# Designing a nanobody against UPF0102 protein U27_02786

The target is the bacterial UPF0102 protein U27_02786, or possibly one domain of it.

Target sequence: MTQRRIDIGKQGEGLAQEYLRQHDYMIIQKNFRCKAGEIDIIAKDRNVVVFIEVRTQTSNLYGPAYNTVTPSKQKQVKRVALYYISQHNLVNTQFRFDVIGITLNPDTGEHHLDHIQNAF

Starting nanobody, numbered sequentially along the chain: QWQLVESGGGLVQAGGSLRLSCTASGFPFDIPLMGWYRQTAGNEREWVAFILDTGTTGYADSVKGRFTISRDNAKNTVYLQMNSLKPEDTAVYYCATLALAGGLVEQYWGQGTPVTVSS

Structure prediction before any mutation:
């Protein structure tokens, strides 16, 4: 991953975090990682634990950013979520999986954000 | 009707080993995670270890390096190899699985298998 792509990804995650705070989410953890993979953001929407995949792109050539979450990635995120739930004993808790898609113009800093709740 | 059936518990001297097994059957869904919890009298159940269908494992700090979890996905069977057992490991060991169903995390338990570690 190039330094430019790393910077773009970090910028997208920052935008997603600010969006979530503005919409009354409480961010519990960022960049949760285990052997099964990673989850970009874990947040709480009232009583619901929300596992969030952030997808950032600088072009719509491959469709909206949220369409880039493959079935394989969805399965990985669900496994990492089960790891997290088990480790933190979050049984009998409501949950969902969301995708935040961000299209970023790196030259101007302008962006478009789509939040897809229950994306998978 | 779903079932989680544990076996392999018993009495063992400190420093000894036991192997627990648990077979899951009758679940209307794939079982991505299986694991073990334990409970001593008067206390809440405590997480011990889990394993994903991919082979990825997690362990409580109190058992790392002594316990090994494994699974046979074709048989929906999970095993817990417990080595270098200590009196503090004395508990009822419960097989468990988690389900992500209808926006809720649900946990399913076996009946438990007792383990006693004597000094």
């Amino acid at each position: 991953m190039t330094q430019r792509r790393i910077d773009i990804g970090k910028q997208g995650e920052g935008l997603a975090q600010e969006y979530l705070r503005q919409h009354d989410y409480m961010i519990i953890q960022k960049n949760f990682r285990c052997k099964a993979g990673e989850i970009d953001i874990i947040a709480k929407d009232r009583n619901v634990v929300v596992f969030i995949e952030v997808r950032t792109q600088t072009s719509n050539l491959y469709g909206p950013a949220y369409n880039t979450v493959t079935p394989s990635k969805q399965k990985q995120v669900k496994r990492v979520a089960l790891y997290y739930i088990s480790q933190h004993n979050l049984v009998n808790t409501q949950f969902r999986f969301d995708v935040i898609g961000i299209t970023l113009n790196p030259d101007t800093g302008e962006h478009h954000l789509d939040h897809i709740q229950n994306a998978f | 009707q779903w079932q989680l059936v544990e076996s392999g518990g018993g009495l063992v001297q400190a420093g000894g080993s036991l192997r627990l097994s648990c077979t899951a059957s009758g679940f209307p869904f794939d079982i991505p995670l299986m694991g073990w919890y334990r409970q001593t009298a008067g206390n809440e159940r405590e997480w011990v270890a889990f394993i994903l269908d991919t082979g990825t494992t997690g362990y409580a700090d109190s058992v790392k390096g002594r316990f090994t979890i494994s699974r046979d996905n074709a048989k929906n069977t999970v095993y817990l190899q417990m080595n270098s057992l200590k009196p503090e490991d004395t508990a009822v060991y419960y097989c468990a699985t988690l389900a992500l169903a209808g926006g809720l995390v649900e946990q399913y338990w076996g009946q438990g298998t007792p383990v006693t570690v004597s000094s």

All structures here are computed models, and the binding outcomes are predictions drawn from them, not measurements.

## The CDR loops along the target helix

Would T54D, in the binder's CDR2, be expected to raise or lower binding relative to the starting design?

Result: Raise it, most likely. Binder T54 rests against R79 on a target helix. Aspartate keeps that contact and adds a salt bridge, so pairing a negative charge with the arginine probably explains the gain. This variant becomes the parent, the best design so far, on which further mutations are made.

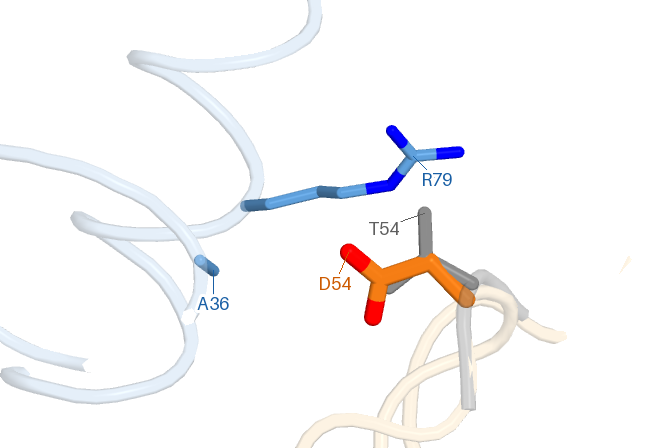
T54D beside target A36 and R79, with the old side chain in gray, the new one in orange and target residues in blue. The close-ups each come from a single predicted structure, whose polar contacts are dashed; the description keeps to bonds found in a majority of the models.

How does L98Q, in CDR3, change binding?

Result: It erodes predicted binding, and the parent stays. Binder L98 lies against target I85 and S86, whereas glutamine keeps only S86. A polar amide is presumably a poorer partner than leucine for the hydrophobic I85.

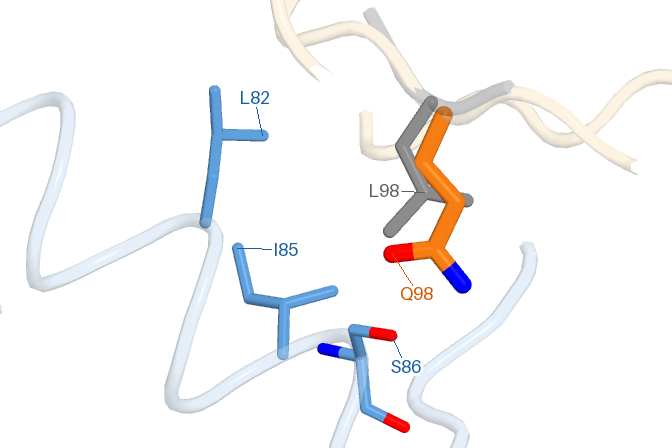
L98Q with target L82, I85 and S86.

What does D53R, in CDR2, do to recognition of the target?

Result: Predicted recognition suffers badly, so D53 is kept. In the parent, binder D53 forms a salt bridge with target R79. The variant cannot be placed reliably on the target, so its contacts are unknown, but the likely cost is trading an attraction for two neighbouring positive charges.

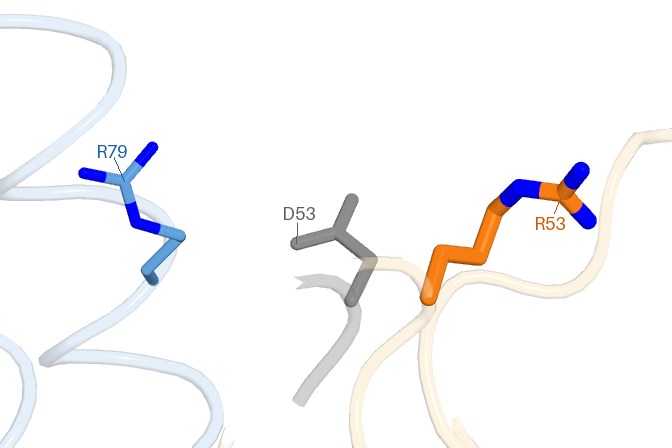
D53R with target R79.

Does L98G, back in CDR3, raise binding?

Result: It doesn't; predicted binding falls sharply, and L98 stays. Modelling finds no dependable bound arrangement. Glycine has no side chain to offer target I85 and S86, and it also loosens the backbone. Either effect could explain why it costs more than glutamine does.

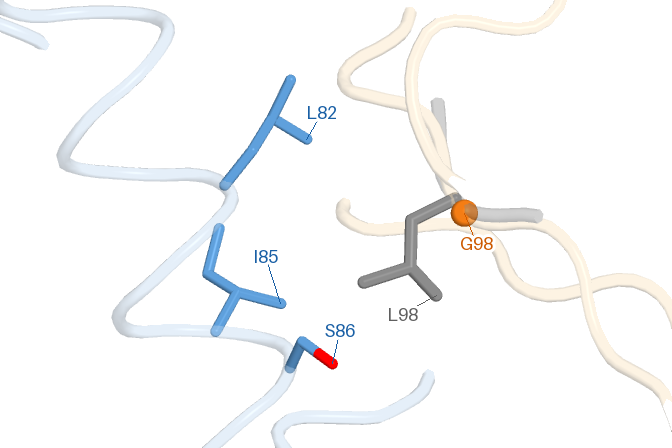
L98G with target L82, I85 and S86.

Should we expect L33P, in CDR1, to strengthen or weaken binding?

Result: Weaken it greatly, by the prediction, so the parent is unchanged. Binder L33 makes a hydrophobic contact with target L82, while the variant yields no trustworthy complex. Proline has less reach, restricts the backbone and lacks an amide hydrogen, so it may disturb the loop as well as the contact.

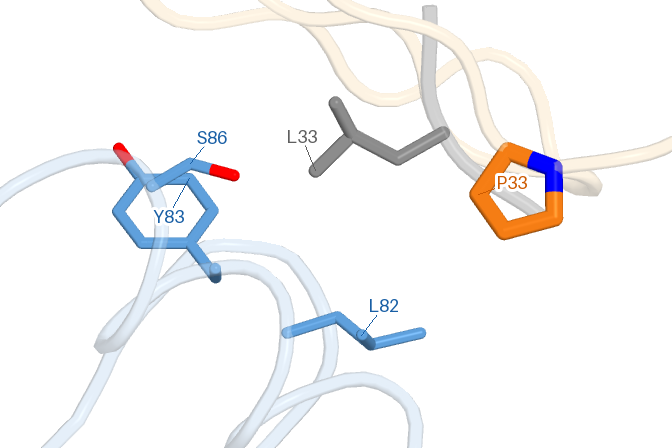
L33P with target L82, Y83 and S86.

What does D53L in CDR2 do to binding?

Result: It severely erodes predicted binding and is dropped. Leucine cannot reproduce the salt bridge from binder D53 to target R79, and no clear binding mode emerges. Since both a neutral and a positive replacement fare so poorly, loss of the carboxylate is a better shared explanation than repulsion alone.

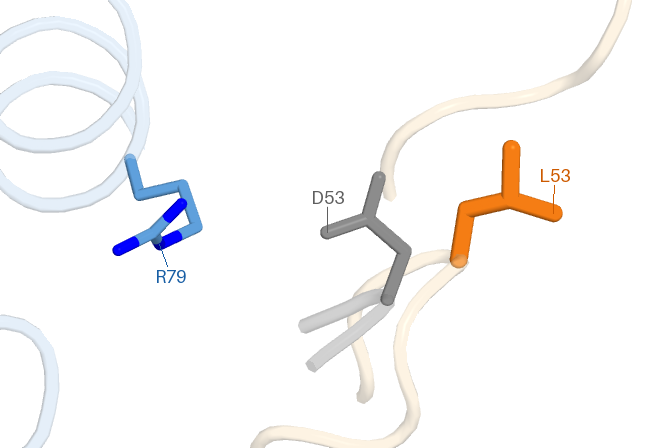
D53L with target R79.

How well does the binder recognise its target with D54K, next door in CDR2?

Result: Recognition is predicted to suffer, and D54 stays. Lysine still touches target R79, but puts a like charge where the salt bridge was. Binder L52 also loses target R79, binder L98 loses target S86, and binder V105 loses its backbone hydrogen bond with target T93, although binder Q107 gains a hydrogen bond to the backbone of target V91. Together with T54D, this suggests that position 54 responds to the arginine's charge.

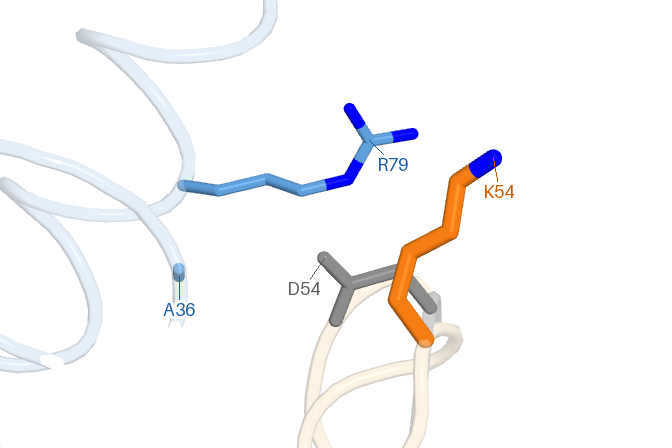
D54K with target A36 and R79.

## Where the helix meets the target's strands and loops

Does L100V, in CDR3, increase binding?

Result: No, it lowers predicted binding steeply, and L100 is retained. This binder leucine spans target L82 on the helix and target F95 and F97 on a strand. The variant has no reliable position on the target. Valine is also hydrophobic, but it is shorter and branches nearer the backbone, so it may not reach into this patch.

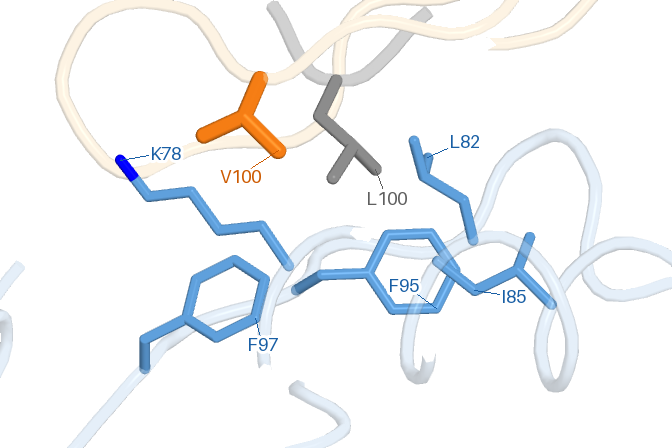
L100V with target K78, L82, I85, F95 and F97.

Relative to the parent, would L52V in CDR2 raise or lower binding?

Result: Lower it a great deal, the models predict, so L52 stays. Binder L52 lies against target R79, the arginine that binder D53 and D54 engage. A shorter side chain may leave that arginine poorly supported, though the variant's complex is too uncertain to confirm this.

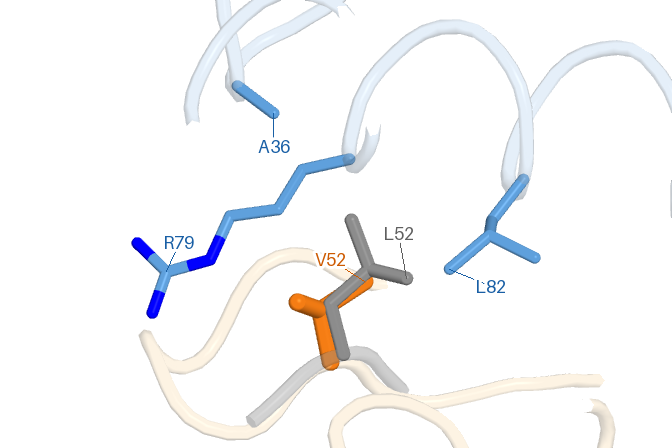
L52V with target A36, R79 and L82.

How does binding respond to T56H, also in CDR2?

Result: Predicted binding erodes heavily, and the parent stands. Binder T56 nestles against target loop residues K35 and A36 and helix residue Y83. Histidine gives no convincing bound model. Its ring may simply be too large for a place that suits threonine.

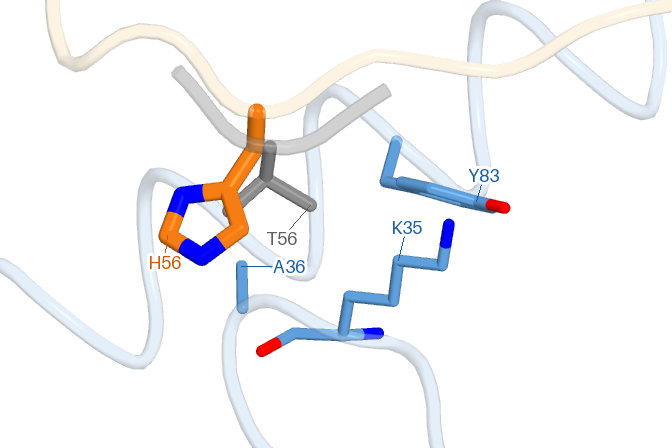
T56H with target K35, A36 and Y83.

What happens to recognition with V105M, in CDR3?

Result: It is predicted to suffer greatly, so V105 remains. This binder valine contacts target I85 and F95, while its backbone hydrogen-bonds to that of target T93. The variant's contacts cannot be assigned with confidence. A long, flexible methionine plausibly fits badly where a compact side chain lets the backbones approach.

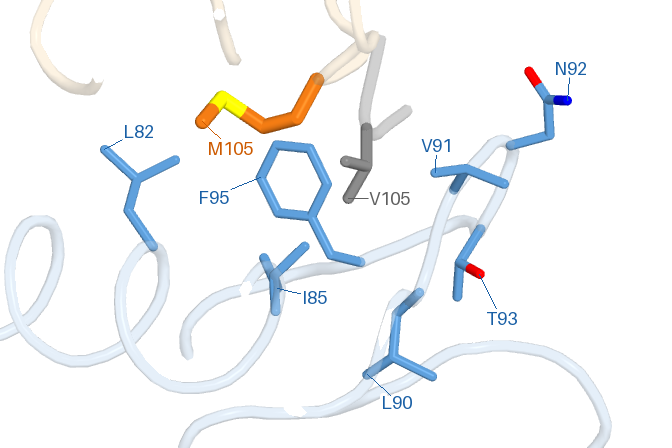
V105M laid onto the parent's pose, with target L82, I85, L90, V91, N92, T93 and F95.

Does L104R, the adjacent CDR3 position, raise binding?

Result: It does, by a large predicted margin, and this variant becomes the parent, carrying T54D/L104R. Binder L104 lies against target loop residues N92 and Q94, whereas arginine only grazes target F95. Binder Q107 gains a hydrogen bond to the backbone of target V91. Meanwhile, binder L98 loses target S86, and binder V105 loses its backbone bond with target T93.

These contacts do not readily explain so large a gain, particularly as the same three shifts elsewhere accompany D54K. Arginine may suit a polar, partly exposed site better than leucine, but that is conjecture.

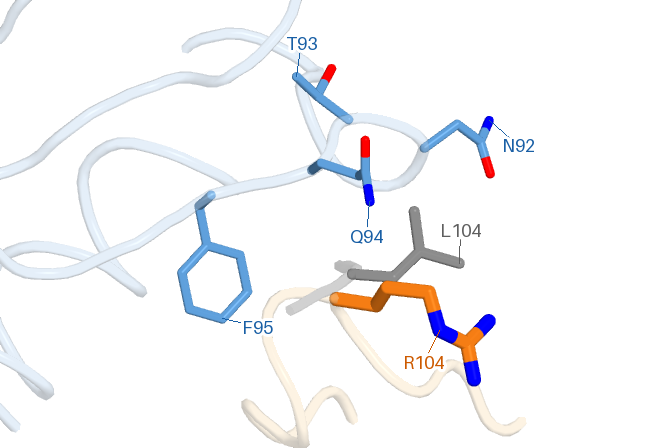
L104R with target N92, T93, Q94 and F95.

## Around the helix face

Is P32Y, in CDR1, likely to raise or lower binding relative to this new parent?

Result: Lower it substantially, according to the prediction, so P32 is kept. Both proline and tyrosine touch target L82, and the losses appear elsewhere. Binder framework residue W47 loses its hydrogen bond to the backbone of target Q87, binder L52 parts from target Y83, and binder D54 parts from target R79. The bulky ring, or the loss of proline's rigidity, may shift how the binder sits along the helix.

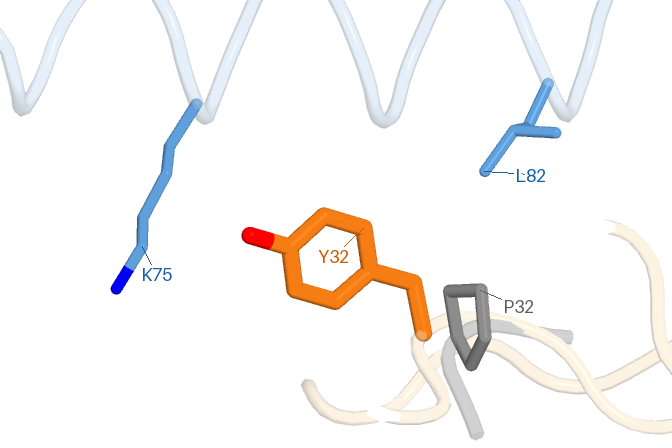
P32Y with target K75 and L82.

Briefly, how does A99T in CDR3 alter binding?

Result: It leaves predicted binding about as it is and is not carried forward. Neither alanine nor threonine makes a lasting contact with the target. Although it lies between the sensitive binder residues L98 and L100, this side chain probably points away from the interface.

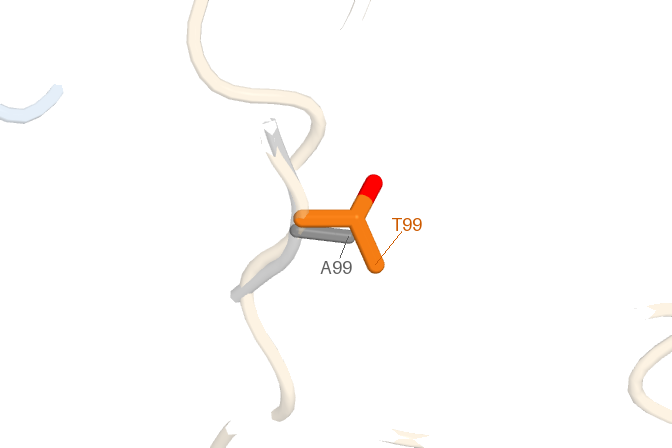
A99T, with no target residue close enough to be drawn.

What effect does T57V, in CDR2, have on recognition?

Result: Predicted recognition looks essentially the same, and the parent is retained. Threonine and valine both merely brush target Y83. They are similar in shape, so the threonine hydroxyl appears to contribute little here.

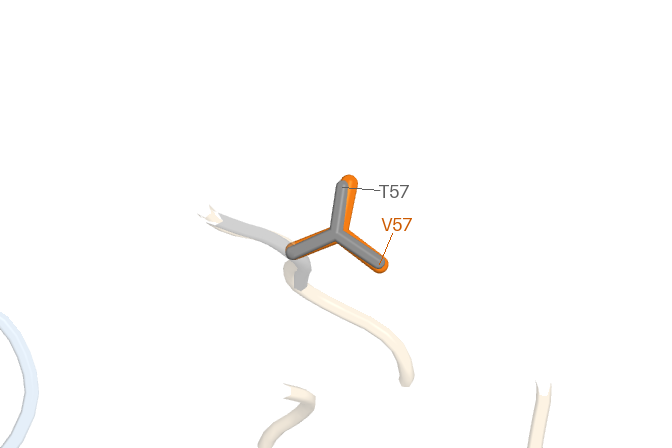
T57V, with no target residue near enough to be drawn.

Does L52I, in CDR2, improve binding?

Result: It doesn't; it lowers predicted binding, and L52 stays. In the current parent, binder L52 touches target R79 and Y83. So does isoleucine, which leaves the decline unexplained by contact partners alone. Both isoleucine and valine branch at the beta carbon, so this site may prefer leucine's shape, with the smaller valine paying more.

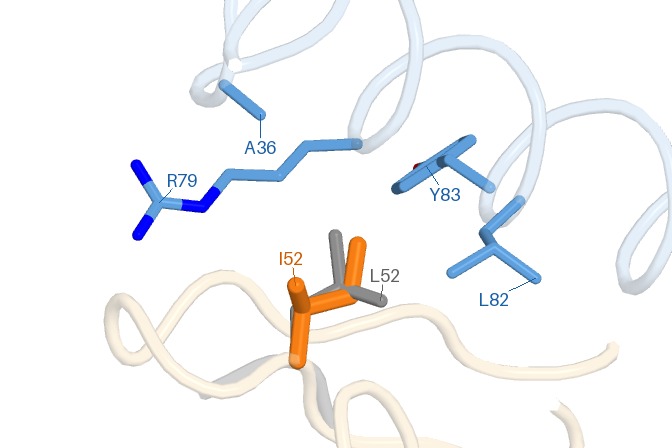
L52I with target A36, R79, L82 and Y83.

## The target loops at A36 and Q94

Would D54E, in CDR2, be expected to raise or lower binding?

Result: Neither; predicted binding is about unchanged, and D54 is kept. In this parent, binder D54 touches target R79, although the earlier salt bridge is not evident. Glutamate touches target R79 and also reaches A36, while binder T56 gains a hydrogen bond to the backbone of target A36. The added contacts bring no clear benefit, which suggests that charge matters more than length here.

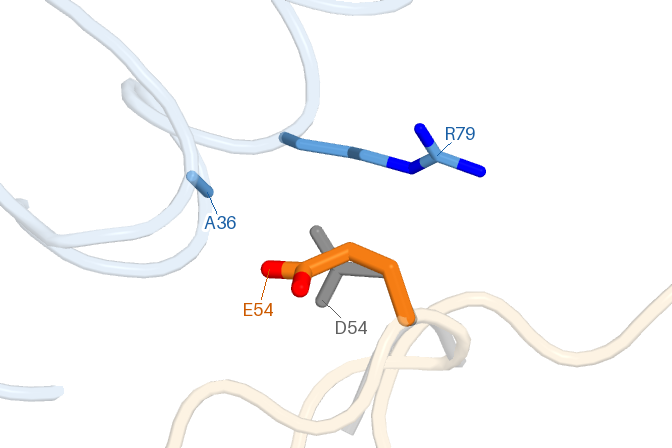
D54E with target A36 and R79.

How does G103N, in CDR3, affect binding?

Result: It leaves predicted binding much as it is and is not adopted. The backbone of binder G103 hydrogen-bonds to that of target F95. Asparagine preserves this bond and adds another to target Q94. The new bond may do little more than replace bonds to water.

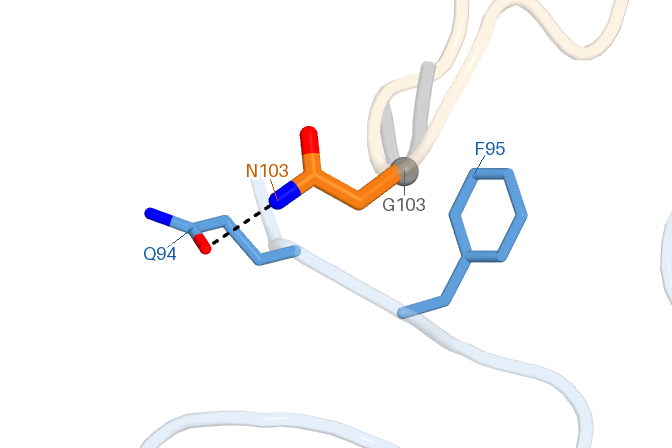
G103N with target Q94 and F95.

## The whole interface

The best design overall is T54D/L104R. It is predicted to bind far better than the starting nanobody, with moderate confidence in its modelled interface.

Final sequence: QWQLVESGGGLVQAGGSLRLSCTASGFPFDIPLMGWYRQTAGNEREWVAFILDDGTTGYADSVKGRFTISRDNAKNTVYLQMNSLKPEDTAVYYCATLALAGGRVEQYWGQGTPVTVSS

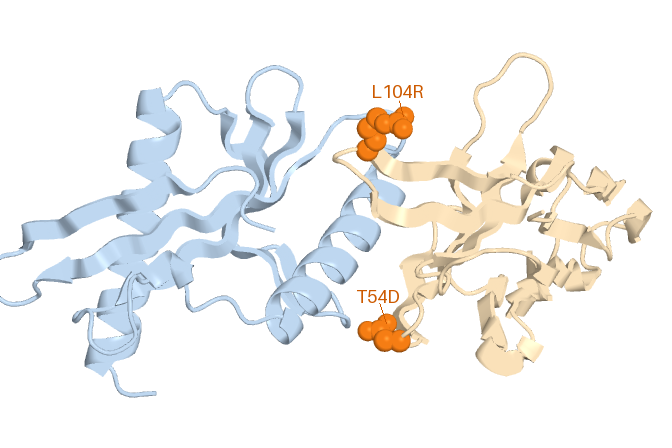
The final complex, with the target in pale blue, the binder in pale orange and the side chains changed by T54D/L104R as orange spheres.

Around target R79, the predictions favor an acidic CDR2, with aspartate at binder position 53 for the salt bridge and either aspartate or glutamate at 54. They disfavor a positive charge at either position, and leucine at 53. Nearby, they prefer leucine at binder 52 to valine or isoleucine, and the small threonine at 56 to histidine.

Across target L82, I85, V91, F95 and F97, the predictions favor hydrophobic side chains of particular shapes: binder P32, L33, L98, L100 and V105. The changes to avoid are a bulky ring at 32, proline at 33, glutamine or glycine at 98, a shorter side chain at 100 and a longer one at 105. Binder W47, F50 and Q107 also contact the target in the final model, but their preferences are untested.

At binder 104, the predictions strongly favor arginine over leucine, although direct contacts do not show why. They tolerate threonine at 99, valine at 57 and asparagine at 103, where the backbone bond to target F95 survives, but none of these brings an expected gain.